Scientist: What surface does this nanobody cover on its target, a phosphotyrosine protein phosphatase from Alteromonadales? Numbering runs sequentially along each chain, without an antibody scheme.

The target sequence: MNLLFVCSQNKLRSPTAESVFSDVPNVNVRSAGLNNNAEIPLGIEDVVWADCIFVMEQAQKKKLRTHFKEHLKEQRVICLGIPDNYEYMEPALIKLFKQKVPQYIGA

The starting nanobody: QWQLVESGGGLVQAGGSLRLSCTASGFTLSDYGAGWYRQTAGNEREWVAFIRTNGNTRYADSVKGRFTISRDNAKNTVYLQMNSLKPEDTAVYYCAAVSIAVPEVSWGQGTPVTVSS

In silico complex, binder last:
């Protein structure tokens, strides 16, 4: 199962999720950002590769759907509702990902 | 039960080096992501370095190029090699393990590091 975590800059929230879920068996994880200046900008290849796409905020969900409309077919797109108030690997952020993500991956 | 024990902290002159160790018991550390955090008085714990289960590493910008995280699976141990230490590196250093199997980050008791100018 291929999980793609997306935020705007790919510096704090999405790479934290990538680190947290890297130990899940039979799961592959990537992270990317929707802004042109993101650490790893989201590409079509990432969208096609994913089975589940997690965004942090509803605005990101809308931007994803607008920019990648032709490549979003069977992927689940899920908004986690995690605001931009956390540092990378902050324990509170790790806890939020552990509470919200497993229900979507059968864990 | 899961336990993490840090060691190797102490007092060192600026520009010096220390190697911190974190030994796990009750579980196999290499099955999980592991990392180092540090805390100064009156502040929240700050992330320093992380090693994923596949061996990929990340570092806080403030320590990049000076600190190296590594793992010895035979000893069930994670290390933090700290070079070119600065007074601002003074903190209590905590080892952490991160797993979907437990709801909270698992922490050690911490090992104090003091870097004198």

Colleague: It covers two neighbouring patches. The binder's CDR2 lies mainly along target P15 to D23, while its framework aromatics rest on target Y88, M89 and P91. CDR3 spans both, reaching target V20, F21 and V24 on one side and I94, K95 and K98 on the other. All the structures and outcomes here are computed predictions, not measurements.

Scientist: Call the best design so far the reference, and build each candidate on it. Is binding gained or reduced with F50→V + R52→N + E104→W?

Colleague: Reduced, in the prediction. Binder F50 rests against target S19 and M89, while binder R52 and E104 form salt bridges with target E18 and K95, respectively. With the ring and both charges gone, the candidate cannot be placed reliably, and no single mutation can take the blame.

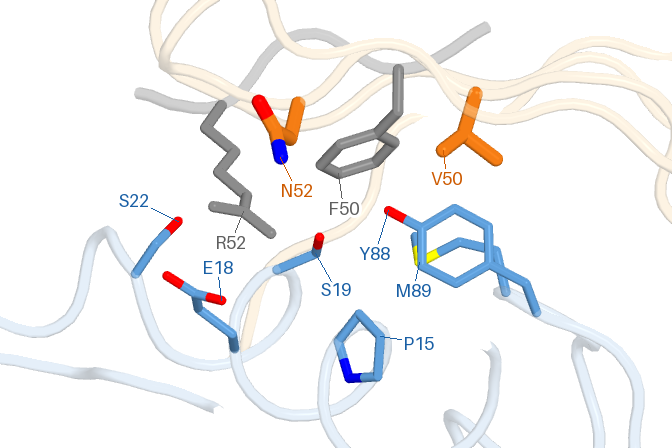
F50→V and R52→N near target E18, S19 and M89, with old side chains gray, new ones orange and target residues blue. Here and below, any dashes link polar atoms that lie close in one sampled model; some don't hold up in repeat predictions, and the text doesn't count them.

Scientist: Does V98→L help or hurt?

Colleague: Neither, as modelled. The binder's CDR3 valine touches target V20 and I94. Leucine keeps only I94, and binder R52 loses its hydrogen bond to target S19, apparently at little cost. Valine stays.

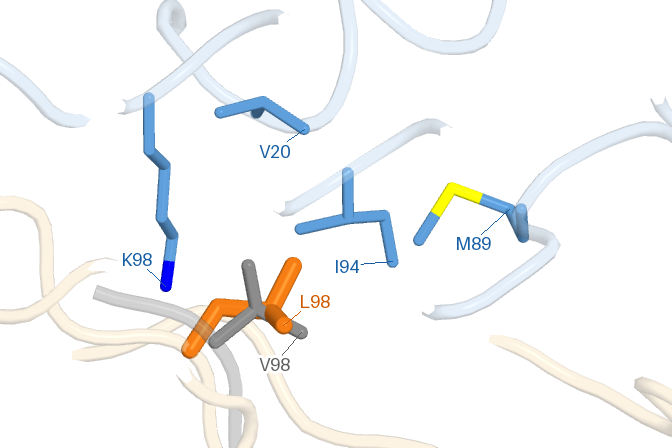
V98→L among target V20, M89, I94 and K98.

Scientist: How does V105→P compare with the reference?

Colleague: It probably matches it. Proline gives up this CDR3 position's contact with target I94, as does binder V98. A new hydrogen bond from binder R58 to the backbone of target K11 may compensate. The reference stands.

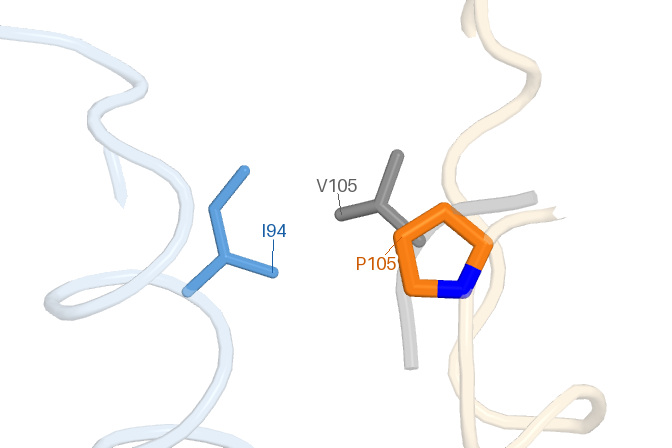
V105→P beside target I94.

Scientist: Would D31→P hurt the binder's grip?

Colleague: No, predicted binding holds steady. Aspartate and proline both merely graze target D23 from CDR1, so there seems little to gain or lose. Aspartate stays.

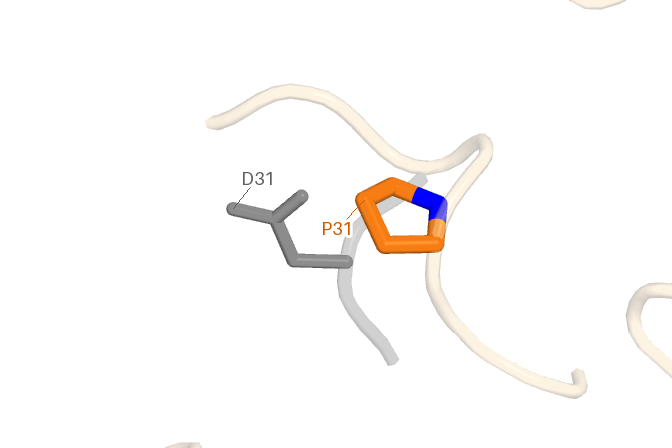
D31→P, with no target residue near enough to draw.

Scientist: Verdict on V105→K?

Colleague: Neutral in the prediction, so it isn't kept. Lysine loses valine's contact with target I94 and finds no lasting partner. Binder R58 gains a hydrogen bond to target K11, while binder R52 and V102 lose theirs to target S19 and K98. With proline also tolerated, valine's packing looks dispensable.

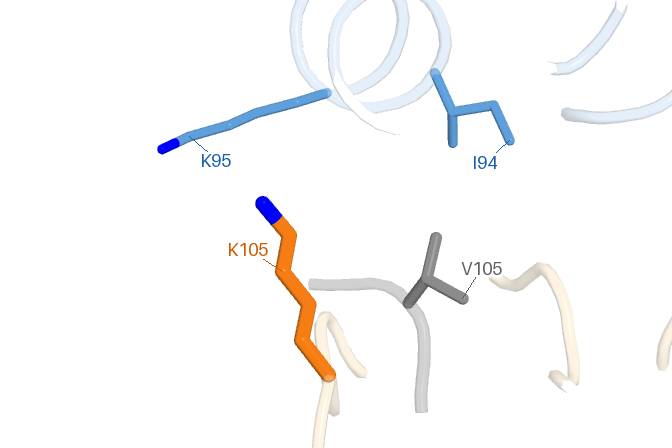
V105→K near target I94 and K95.

Scientist: Does S99→F weaken the interaction?

Colleague: Yes, it is predicted to. Binder S99, in CDR3, hydrogen-bonds to target K98 through its backbone. Phenylalanine has the same backbone atoms, yet no dependable pose emerges, suggesting that its ring doesn't fit.

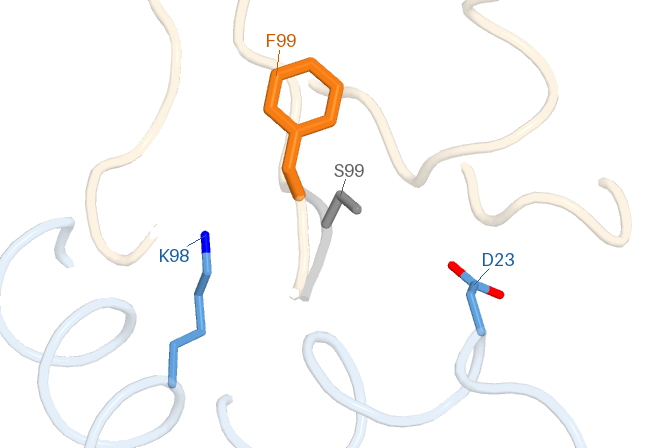
S99→F near target D23 and K98.

Scientist: Is binding gained or reduced with R52→E?

Colleague: Predicted binding is reduced. This CDR2 arginine pairs with target E18 and hydrogen-bonds to target S19. Glutamate would set one negative charge against another, which may be why the binder's placement becomes uncertain.

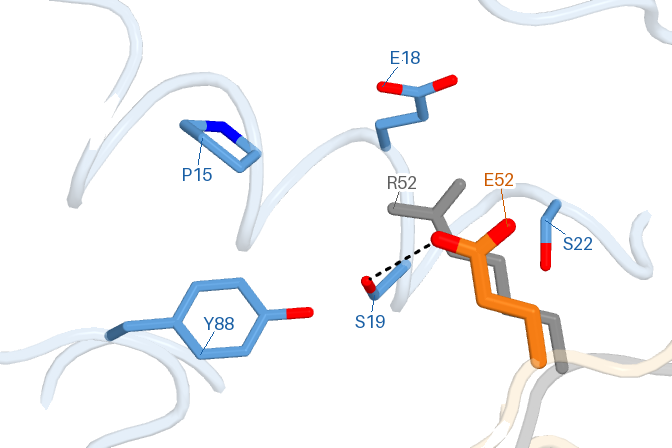
R52→E near target E18 and S19.

Scientist: Does V102→E help or hurt?

Colleague: It hurts, as modelled. Binder V102, in CDR3, makes a backbone hydrogen bond to target K98. Glutamate might seem a natural partner for lysine, but the candidate has no convincing pose, and the contacts don't say why.

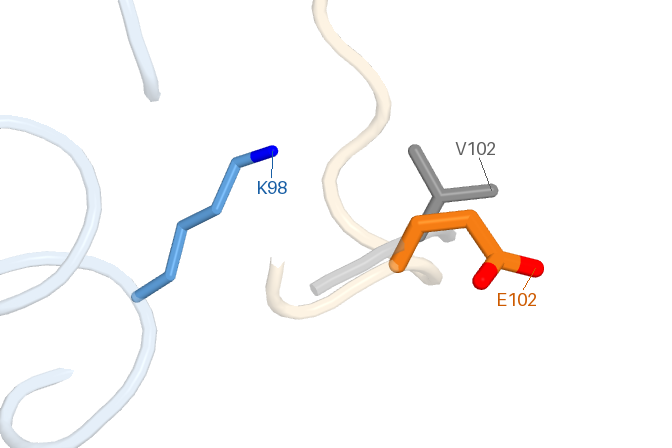
V102→E beside target K98.

Scientist: Evaluate S99→G against the reference.

Colleague: It probably outperforms it, and becomes the new reference. The backbone bond to target K98 survives. Binder Y32 now rests on target D23, and the backbone of binder I100 hydrogen-bonds to target D23 and the backbone of V20. Glycine's small size and flexibility may let the loop settle closer, consistent with phenylalanine's poor showing.

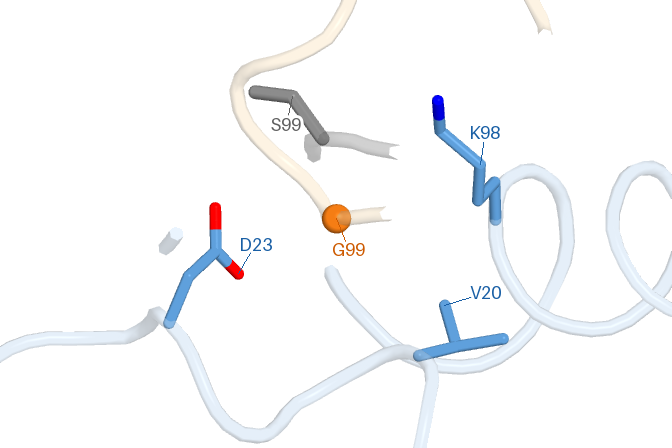
S99→G near target V20, D23 and K98.

Scientist: Would N56→A hurt the grip?

Colleague: No, binding is expected to hold steady. Neither side chain at this CDR2 position engages the target consistently, and asparagine stays.

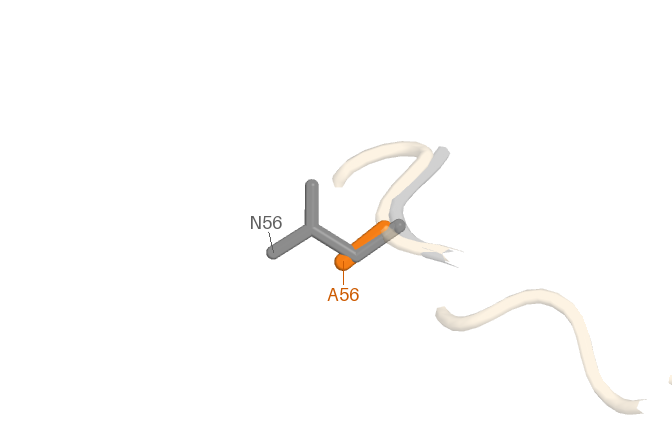
N56→A, with no target residue within drawing range.

Scientist: Verdict on T53→I?

Colleague: Beneficial in the prediction, and carried forward. In the reference, this CDR2 threonine only brushes target S22, whereas isoleucine lies against both S22 and D23, plausibly because its longer side chain covers more surface. Binder R58 also trades packing against target P15 for a hydrogen bond to the backbone of target K11.

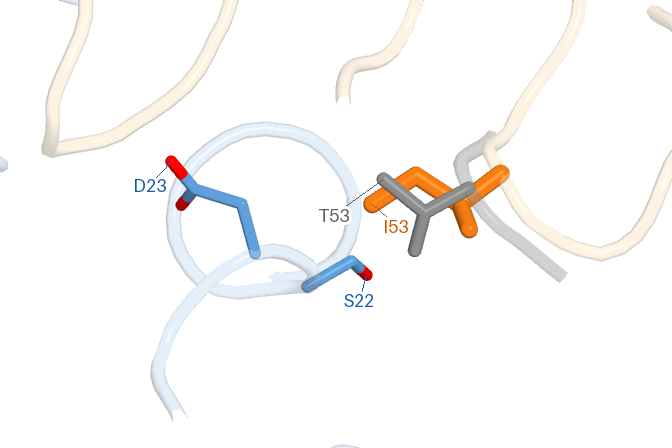
T53→I beside target S22 and D23.

Scientist: Does G33→Q weaken the interaction?

Colleague: Yes, severely, as modelled. Binder G33, in CDR1, has no lasting target contact, yet glutamine leaves the complex without a reliable arrangement. Perhaps a long side chain lacks room among the present neighbours.

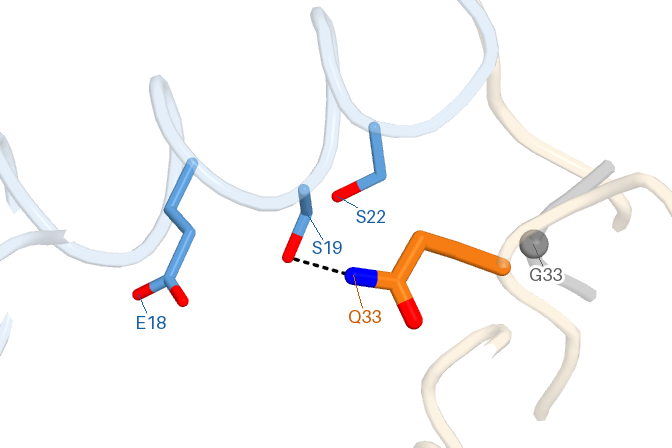
G33→Q near target E18, S19 and S22.

Scientist: Is binding gained or reduced with E104→D?

Colleague: Neither; the prediction is about the same. In this reference the CDR3 glutamate leans on target K95, while the shorter aspartate just grazes target K98. Keeping a negative charge near these lysines may suffice. Glutamate stays.

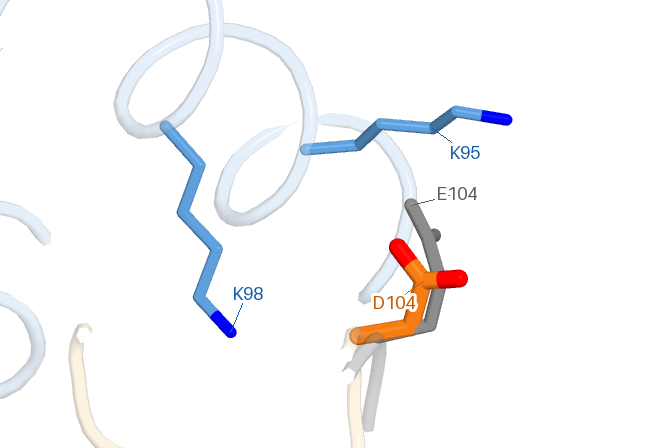
E104→D near target K95 and K98.

Scientist: With binder G99 and I53 now in place, does V102→E help or hurt?

Colleague: It hurts predicted binding badly. Valine's backbone still bonds to target K98 in the reference, and glutamate again yields no trustworthy pose. The contacts offer no explanation.

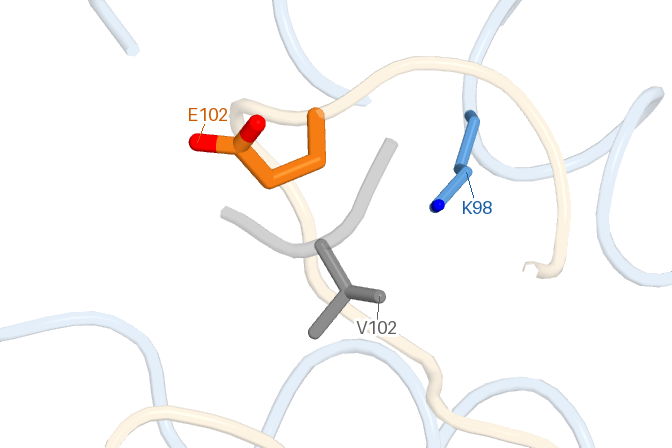
V102→E next to target K98.

Scientist: Evaluate G33→Q + R52→A + V102→E against the reference.

Colleague: It probably outperforms it, and all three mutations are kept. The pose shifts. Binder A52 only skims target S22 and D23, giving up arginine's salt bridge to target E18 and hydrogen bonds to P15 and S19. Unlike glycine, binder Q33 hydrogen-bonds to target D23 and the backbones of S19 and V20, and nestles against V20. Binder E102 retains the backbone bond to target K98.

Elsewhere, the backbones of binder I53 and N54 gain bonds to target D23, and binder P103 meets target K95. Binder Y32, I53 and R58 let go of target D23, S22 and K11, respectively. Two of these mutations are harmful alone, so removing arginine may make room for glutamine and allow a pose that tolerates glutamate. That is an inference, and the credit belongs to the combination.

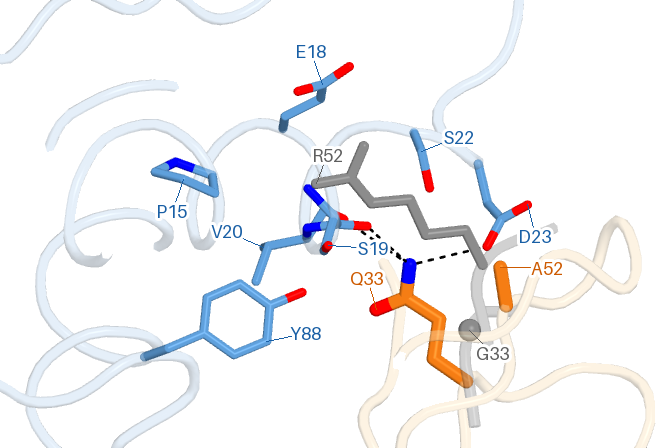
G33→Q and R52→A near target E18, S19, V20 and D23.

Scientist: Would R58→Y hurt the grip?

Colleague: Yes, predicted binding weakens sharply. Binder R58, in CDR2, lies against target Y88, and with tyrosine the binder finds no clear placement. Arginine's flexible stem and flat, positive tip may suit that aromatic ring in a way another ring cannot.

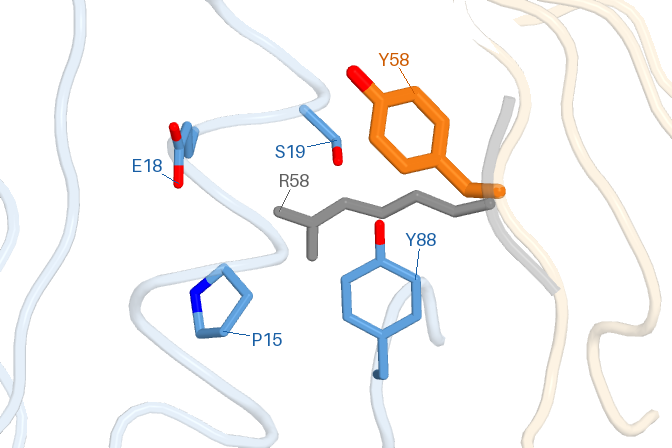
R58→Y laid onto the earlier design's pose, near target P15, E18, S19 and Y88.

Scientist: Verdict on N54→K + I100→W + E102→Y?

Colleague: Strongly detrimental, as modelled. Binder I100 touches target D23 and V24; tryptophan spreads over target F21, V24, P102 and A107, with backbone bonds to V20 and D23. Binder Y102 keeps the backbone bond to target K98, and binder V98 picks up target M89. But binder K54 loses asparagine's backbone bond to target D23, and binder Q33 lets go of target V20 and D23. The added packing seems not to repay the disrupted polar network, though no mutation can be singled out.

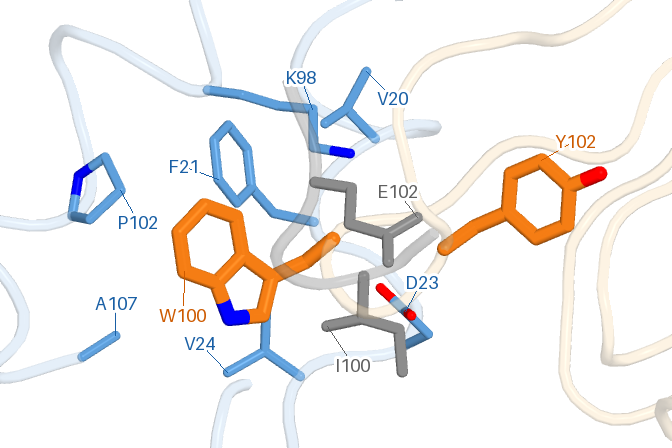
I100→W and E102→Y near target F21, V24, K98, P102 and A107.

Scientist: Does R58→P weaken the interaction?

Colleague: Yes, greatly, in the prediction. No credible pose remains. Proline removes the long side chain resting on target Y88 and may distort the backbone too. Since tyrosine also fares badly, arginine itself seems to matter.

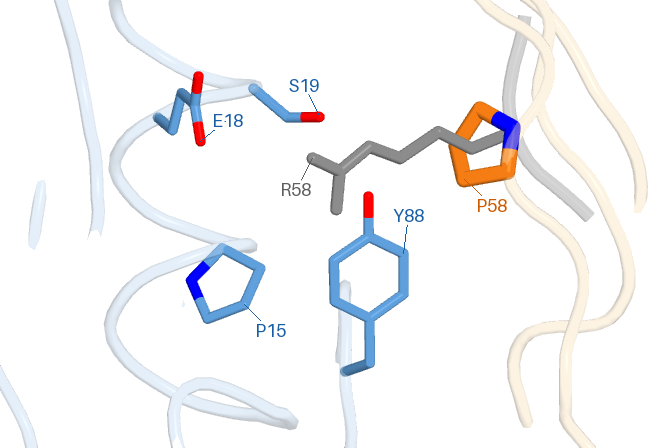
R58→P laid onto the earlier design's pose, near target P15, E18, S19 and Y88.

Scientist: Is binding gained or reduced with N54→S?

Colleague: Gained, as modelled, so serine is kept. This CDR2 position holds its backbone bond to target D23. The new contacts appear in CDR3: binder I100 bonds through its backbone to target K98, and binder P103 and V105 touch target Q99 and I94, respectively. The smaller side chain may let the binder seat better, but its own contacts don't explain the gain.

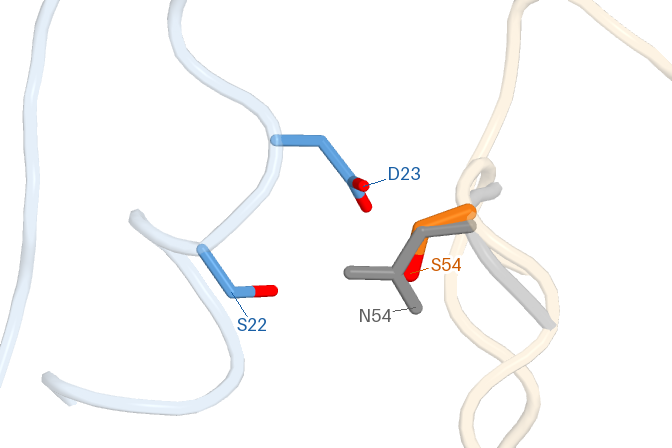
N54→S beside target S22 and D23.

Scientist: Which design is best overall?

Colleague: That one, carrying G33→Q + R52→A + T53→I + N54→S + S99→G + V102→E. It is predicted to be far better than the start, with a confidently modelled interface.

Its sequence: QWQLVESGGGLVQAGGSLRLSCTASGFTLSDYQAGWYRQTAGNEREWVAFIAISGNTRYADSVKGRFTISRDNAKNTVYLQMNSLKPEDTAVYYCAAVGIAEPEVSWGQGTPVTVSS

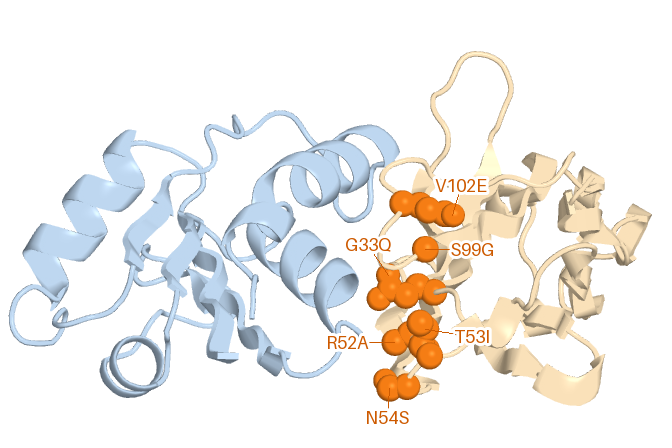
The whole final complex, with the target pale blue, the binder pale orange and side chains that differ from the start as orange spheres.

Scientist: What does this target want from a binder?

Colleague: The predictions favor hydrogen bonding around target S19, V20 and D23. Binder Q33 supplies an amide side chain, in the company of A52 and E102, while hydrophobic I53 and small S54 offer their backbones to target D23. Over target Y88, M89 and P91, the binder keeps its aromatics Y37, W47, F50 and W107, and arginine is preferred at binder 58. Target K98 is held by the CDR3 backbone, with glycine favored at binder 99, while binder P103 and acidic E104 meet target K95.

The predictions argue against bulk at binder 99, tyrosine or proline at 58, glutamate at 52, and extra packing that comes at the expense of the network around target D23. Binder positions 31, 56, 98 and 105 tolerate the mutations tried without benefiting. Glutamine at binder 33 and glutamate at 102 are each disfavored alone, and favored when they arrive together with alanine at 52.